# Mutating a minibinder against a polyketide cyclase

The target is a polyketide cyclase from Mycobacteriaceae.

Target sequence: MATATEEVVINVPVDRVYAQVADVTQMGRWSPENTGATIRDGGIVGVGTVFDGRNLRGRLRWTTRCEVIAADVNECFAFKVRAIGWDRPFLRFPIATWTYRFRPIDEATTAVSETWAVGPWPRPVVDAVNHWSANGLTGAEIQSRNLAITLRNLKQRLEADD

Starting minibinder: SEIEELIEELKELMEELKDNENPDVEQAKEFVKDLFESVKELKEMKKEAKEGEAEALKKGEKIVIQFFKVVVDALEKLVKEANQ

A model of the two together, with the target as the first chain:
Amino acid sequence: MATATEEVVINVPVDRVYAQVADVTQMGRWSPENTGATIRDGGIVGVGTVFDGRNLRGRLRWTTRCEVIAADVNECFAFKVRAIGWDRPFLRFPIATWTYRFRPIDEATTAVSETWAVGPWPRPVVDAVNHWSANGLTGAEIQSRNLAITLRNLKQRLEADD
Amino acid sequence: SEIEELIEELKELMEELKDNENPDVEQAKEFVKDLFESVKELKEMKKEAKEGEAEALKKGEKIVIQFFKVVVDALEKLVKEANQ
């Protein structure tokens, strides 16, 4: 429940894969739930960049506020979801971390992994929330499916544009 | 009210954590501060809600309050165990 990881091989050079993932405004092109994102200060995406996401699953709409915590070009791009809400992200605490890792297989091919992890939360909090949600909710299963869809869409889109 | 009760419980947790040097609770210090601000923001959103927004807020409020209760109960147990 605390984490999920998926991986894909994309037949596109690592610099192009990284650049597309690091452009958070393009997230809606591959995420099954994100419909767009806005960088609050504009400019170059780097560590400390704050962006707000808009999300949809069926009729459920929600917003997120995220902060980039790693932007190691061609190696790692990660952000924390620091708030969630309805019309605006008001519920502030460490919700989740999304991490992309990139490994060039050769000059034209990249292995990409995407990891989602809840929190970080104190362990007893993780256990209590998992117990409470077990009555019909599984965040890790939903996230694992969403990660696989995201990486598949990213692969399809980038390979088509190449 | 349930929101007022959560605010008071979070204030108590922050006070117990303020000078607590037990490494088992270190992660909880900032987490509790973030929760406190979130519950205060929920209170403000409830006061400012328009009539149409009030229906959606009621459903979301109940789920969020139950989430906060689960989290606060877990934190209270963590702090009690760390003090033993």

All structures and binding effects described here are inferred by computation, not observed in experiments.

1. What does F31L+G60M do to the starting design? Predicted binding stays about the same, so neither mutation is kept. On the binder's second helix, the smaller L31 holds on to target F93, P94 and P122 but loses W121 and V125. On its third helix, M60 rests against target W86 and F90, where glycine only grazed W86. The binder shifts, and the gains and losses may cancel.

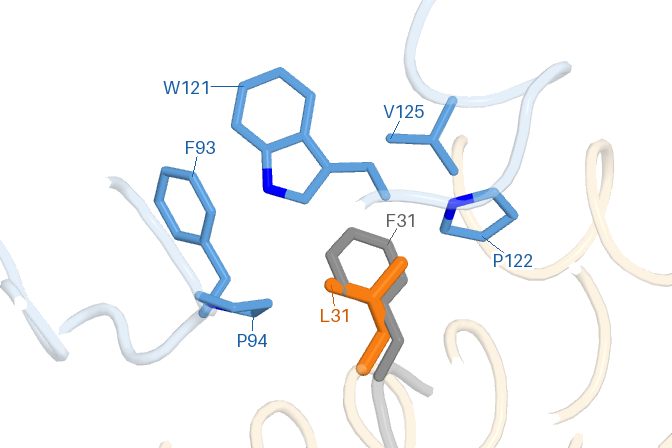
F31L with the old side chain in gray, the new one in orange, and target F93, P94, W121, P122 and V125 in blue. The close-ups each come from a single predicted structure, whose polar contacts are dashed; the text goes by what most predictions agree on, which may be fewer bonds.

2. How does M45I+V71F fare? The modelled interaction gets much weaker. Binder M45 originally lies against target W86 and F90, and binder V71 against target V125. The mutant cannot be placed reliably, so a poor fit of the branched isoleucine or bulky phenylalanine is only a guess.

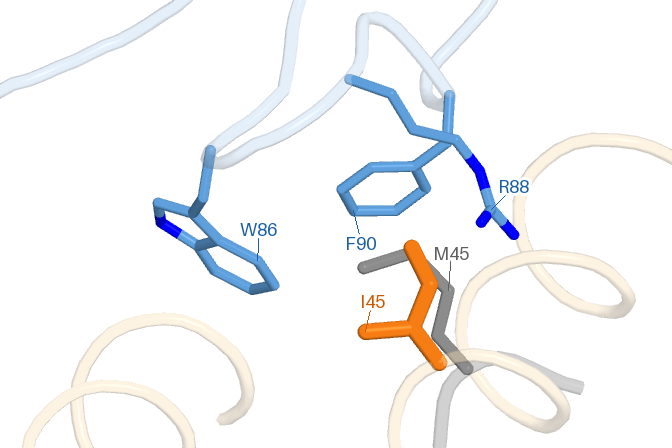
M45I with target W86, R88 and F90.

3. What about Q27Y+F67I+L78I? It is predicted to weaken binding greatly, and no dependable bound arrangement emerges. Before mutation, binder Q27 and L78 meet target P122 and P124 respectively, while binder F67 sits among target F93, W121, V129 and W132. Taking a ring out of that hydrophobic patch could be costly, though the other mutations may contribute.

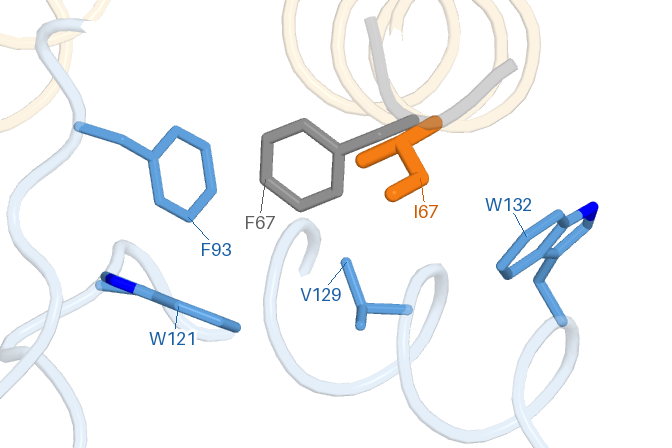
F67I with target F93, W121, V129 and W132.

4. What follows from E37L+G60K? The modelled interaction gets stronger, and this mutant becomes the working design. Binder K60 now leans on target W86, plausibly laying its long carbon chain along the ring. Binder position 37 has no consistent contact before or after, and binder E41 loses its packing against target F90. The lysine offers the visible explanation, but neither mutation is tested alone.

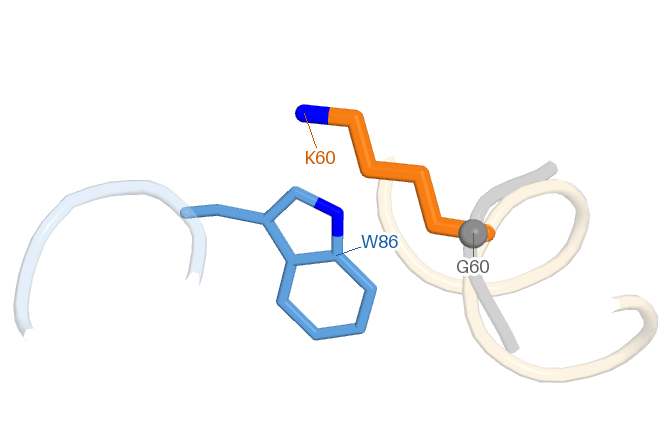
G60K with target W86.

5. Where does E61A+L78Q lead? The pair is predicted to weaken binding and is dropped. Binder position 61 still only brushes target W86, and Q78 meets target P124 as leucine did. Elsewhere the binder gains a salt bridge to target R88 but loses some packing on F93 and W132. These mixed changes give no clear explanation.

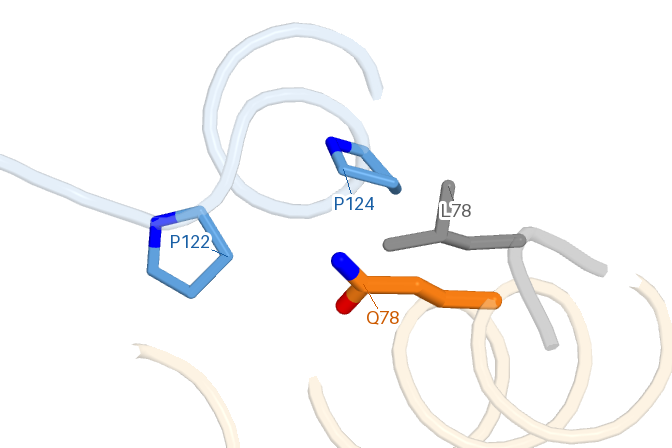
L78Q with target P122 and P124.

6. What is the effect of Q27E+A54E+L57I+K60G? The modelled interaction gets weaker, so the working design stands. Binder E27 only skims target P120, W121 and P122, where glutamine rested on P122, and binder G60 gives up most of the lysine's contact with target W86. Binder I57 still reaches that tryptophan, and position 54 stays without a steady partner. A charge beside nonpolar rings and the lost lysine are both plausible costs.

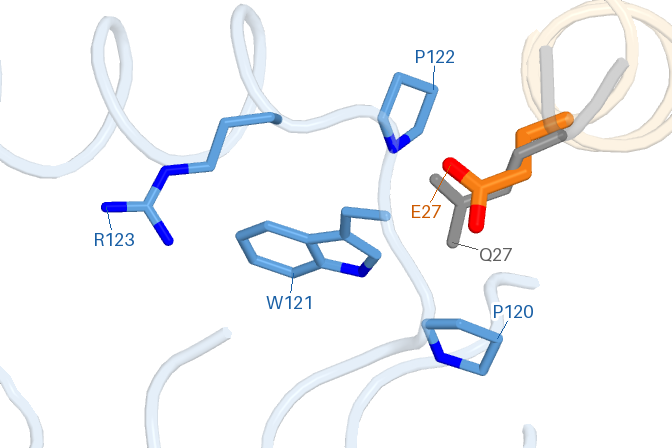
Q27E with target P120, W121, P122 and R123.

7. How does E26I+Q27L+F31L+F68M compare? It is predicted to strengthen binding and becomes the working design. Binder L27 spreads across target P120, W121 and P122, a nonpolar stretch that should suit leucine better than glutamine. The binder shifts, and its D24 gains a salt bridge and a backbone hydrogen bond to target R123. Meanwhile binder L31 loses target W121 and V125, binder M68 leaves target L91, and position 26 still has no lasting contact. The credit belongs to the set.

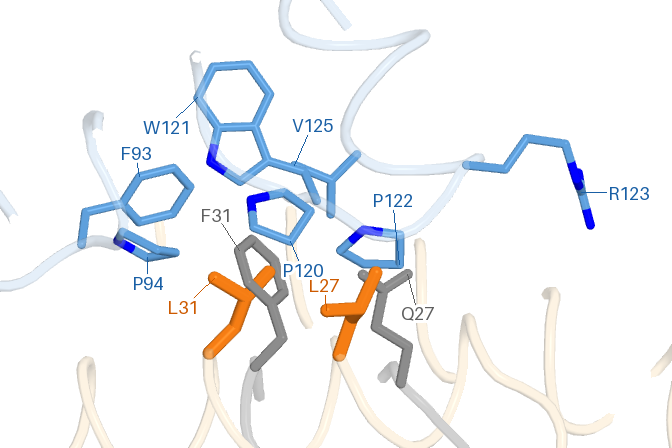
F31L and Q27L with target F93, P94, P120 to R123, and V125.

8. What happens with D34Y+L37W+A74Y+E81W? The modelled interaction gets far weaker. Binder Y34 adds contacts with target R82 and P94, binder W37 stays on target R92, and binder Y74 extends from target P124 to P122. However, binder D24 and position 81 both lose their salt bridges to target R123. The added aromatic surface apparently cannot make up for what it disturbs.

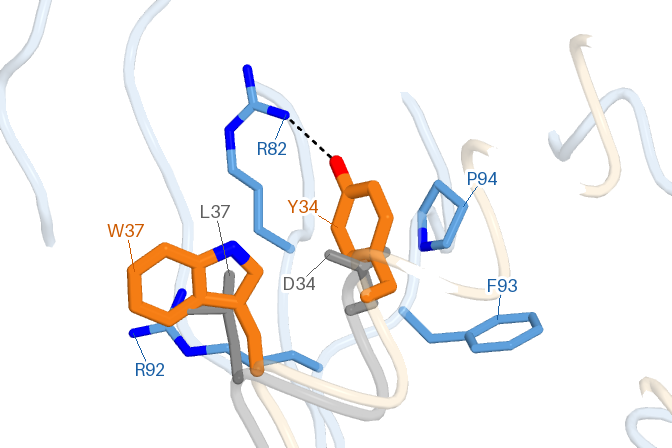
D34Y and L37W with target R82, R92, F93 and P94.

9. What does D24Y+A74Y bring? It is predicted to weaken binding sharply. Binder Y24 loses the aspartate's hold on target P122 and R123, while binder Y74 meets target P122 instead of P124. Binder K77, L78 and E81 also lose contacts, suggesting that a large residue at 74 pushes this end of the third helix away.

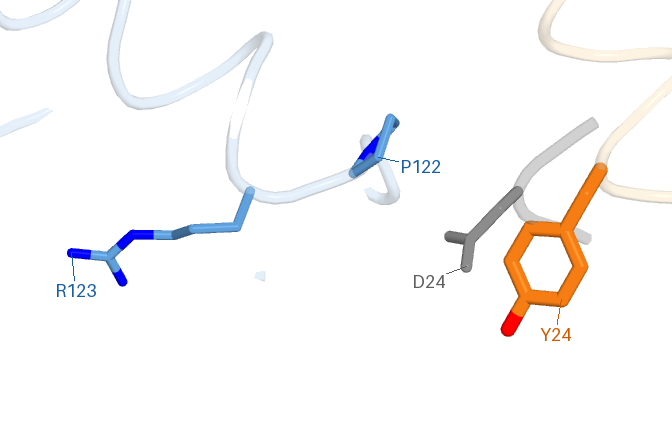
D24Y with target P122 and R123.

10. How does L57F+E61A+L78Q turn out? The modelled interaction gets stronger, and all three mutations join the working design. Binder F57 reaches target W86, which leucine had stopped touching, and binder L42 and M45 settle against target F90 and W86 respectively. Binder A61 grazes that tryptophan and Q78 stays on target P124, although binder D24 releases target R123. Since E61A+L78Q lost ground in mutant 5, ring-to-ring packing by F57 is an attractive explanation, but the surrounding design has also changed.

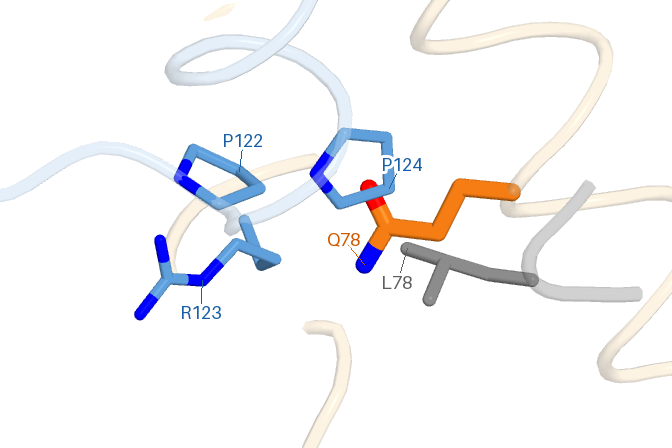
L78Q with target P122, R123 and P124.

11. What comes of M45Q+Q78M? Predicted binding is essentially unchanged, and the working design stays. Binder Q45 trades methionine's packing on target W86 and F90 for a hydrogen bond to the backbone of target P89. Binder M78 touches target P122 as well as P124, while binder F57 loses target W86. Gains at one loop may offset losses at the other.

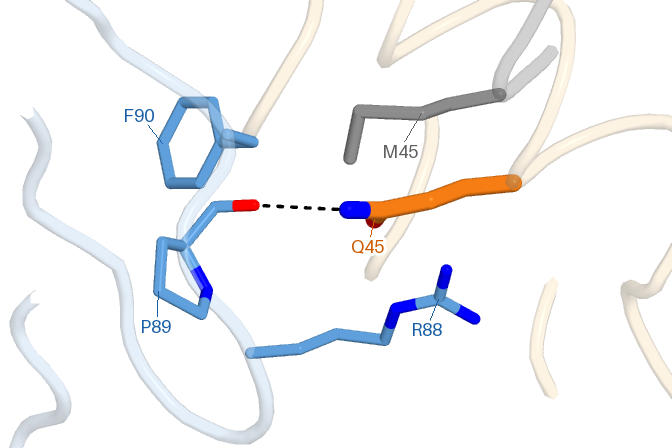
M45Q with target R88, P89 and F90, the old binder laid onto the new pose.

12. What about D34H+L35R+L42I+F67A? The modelled interaction weakens greatly, leaving no trustworthy placement. In the working design, binder D34 meets target R92, L42 meets target F90, and L35 lies at the edge of target L91 to F93. Binder F67 spans target L91, F93, V129 and W132, so alanine would probably leave a hollow, though its effect is not isolated.

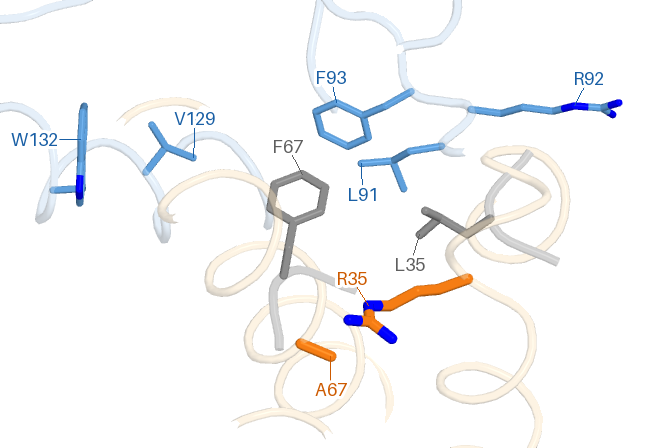
F67A and L35R with target L91, R92, F93, V129 and W132.

13. How does L35R+A61V+Q66M perform? This set is predicted to weaken binding severely. All three binder positions go from light contact to none that persists, the binder shifts, and its S38 loses both target L91 and a hydrogen bond to the backbone of target R92. Repulsion between binder R35 and target R92 is one possible cause, consistent with mutant 12.

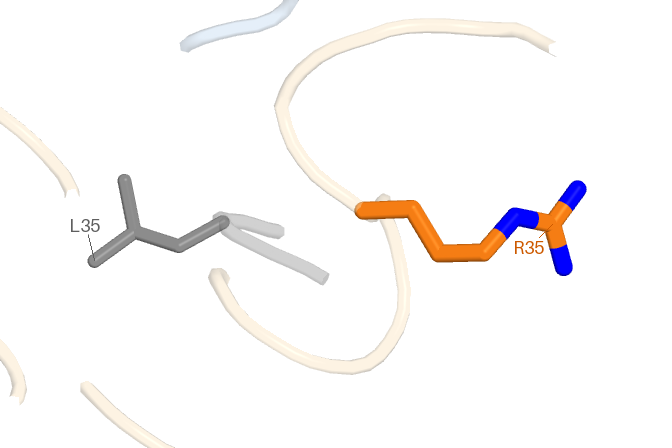
L35R with the old binder laid onto the new pose and no target residue near enough to draw.

14. What does D34H+E41L do? The modelled interaction gets much weaker, and the binder's position becomes uncertain. Binder E41 had formed a salt bridge with target R88, which leucine cannot do, and binder D34 had rested on target R92. Removing two acids facing these arginines probably spoils a charge match.

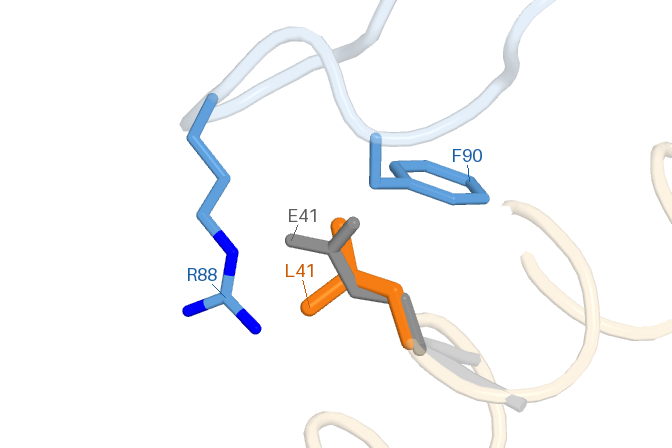
E41L with target R88 and F90, the mutant laid onto the earlier design's pose.

15. Where does S38Y+A61M+F67L lead? It is predicted to weaken binding substantially, with no reliable bound structure. Tyrosine may be too large where binder S38 tucks against target L91 and R92, and leucine may underfill the patch that binder F67 covered. Binder A61 had only brushed target W86. The individual effects cannot be separated.

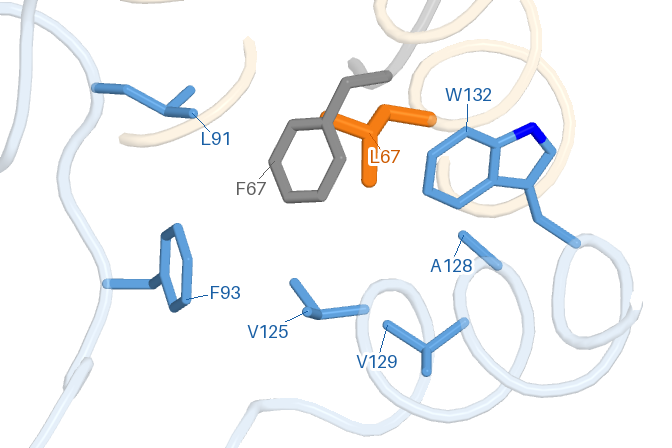
F67L with target L91, F93, V125, A128, V129 and W132.

The best design overall is mutant 10, predicted to bind far more strongly than the start. It carries E26I+Q27L+F31L+E37L+L57F+G60K+E61A+F68M+L78Q.

Final sequence: SEIEELIEELKELMEELKDNENPDVILAKELVKDLFLSVKELKEMKKEAKEGEAEAFKKKAKIVIQFMKVVVDALEKQVKEANQ

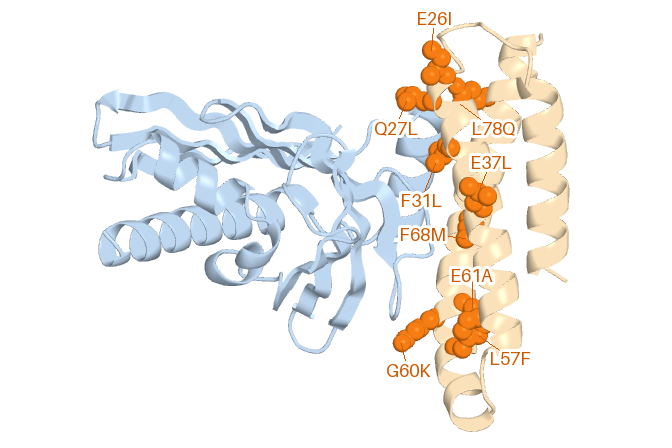
The final complex, with the target in pale blue, the binder in pale orange, and side chains that differ from the start as orange spheres.

What does this target want from a binder? The predictions favor hydrophobic coverage of two target loops and the neighboring helix. Binder L27 and L31 supply nonpolar side chains for target P120 to P122, F93 and P94. Binder L42, M45, F57 and K60 put carbon chains or a ring against target W86 and F90. Binder F67 bridges loop and helix, with the compact V70, V71 and A74 alongside. Around these, the predictions favor acids at binder positions 34, 41 and 48 facing target R92 and R88, and a small hydrogen-bonding residue at binder position 38. Contact with target R123 appears optional.

The predictions argue against shrinking binder F67, putting aromatic bulk at 38, 71 or 74, placing arginine at 35, or removing the acids at 34 and 41. Each of these mutations came with others, so the warnings are inferences from combinations.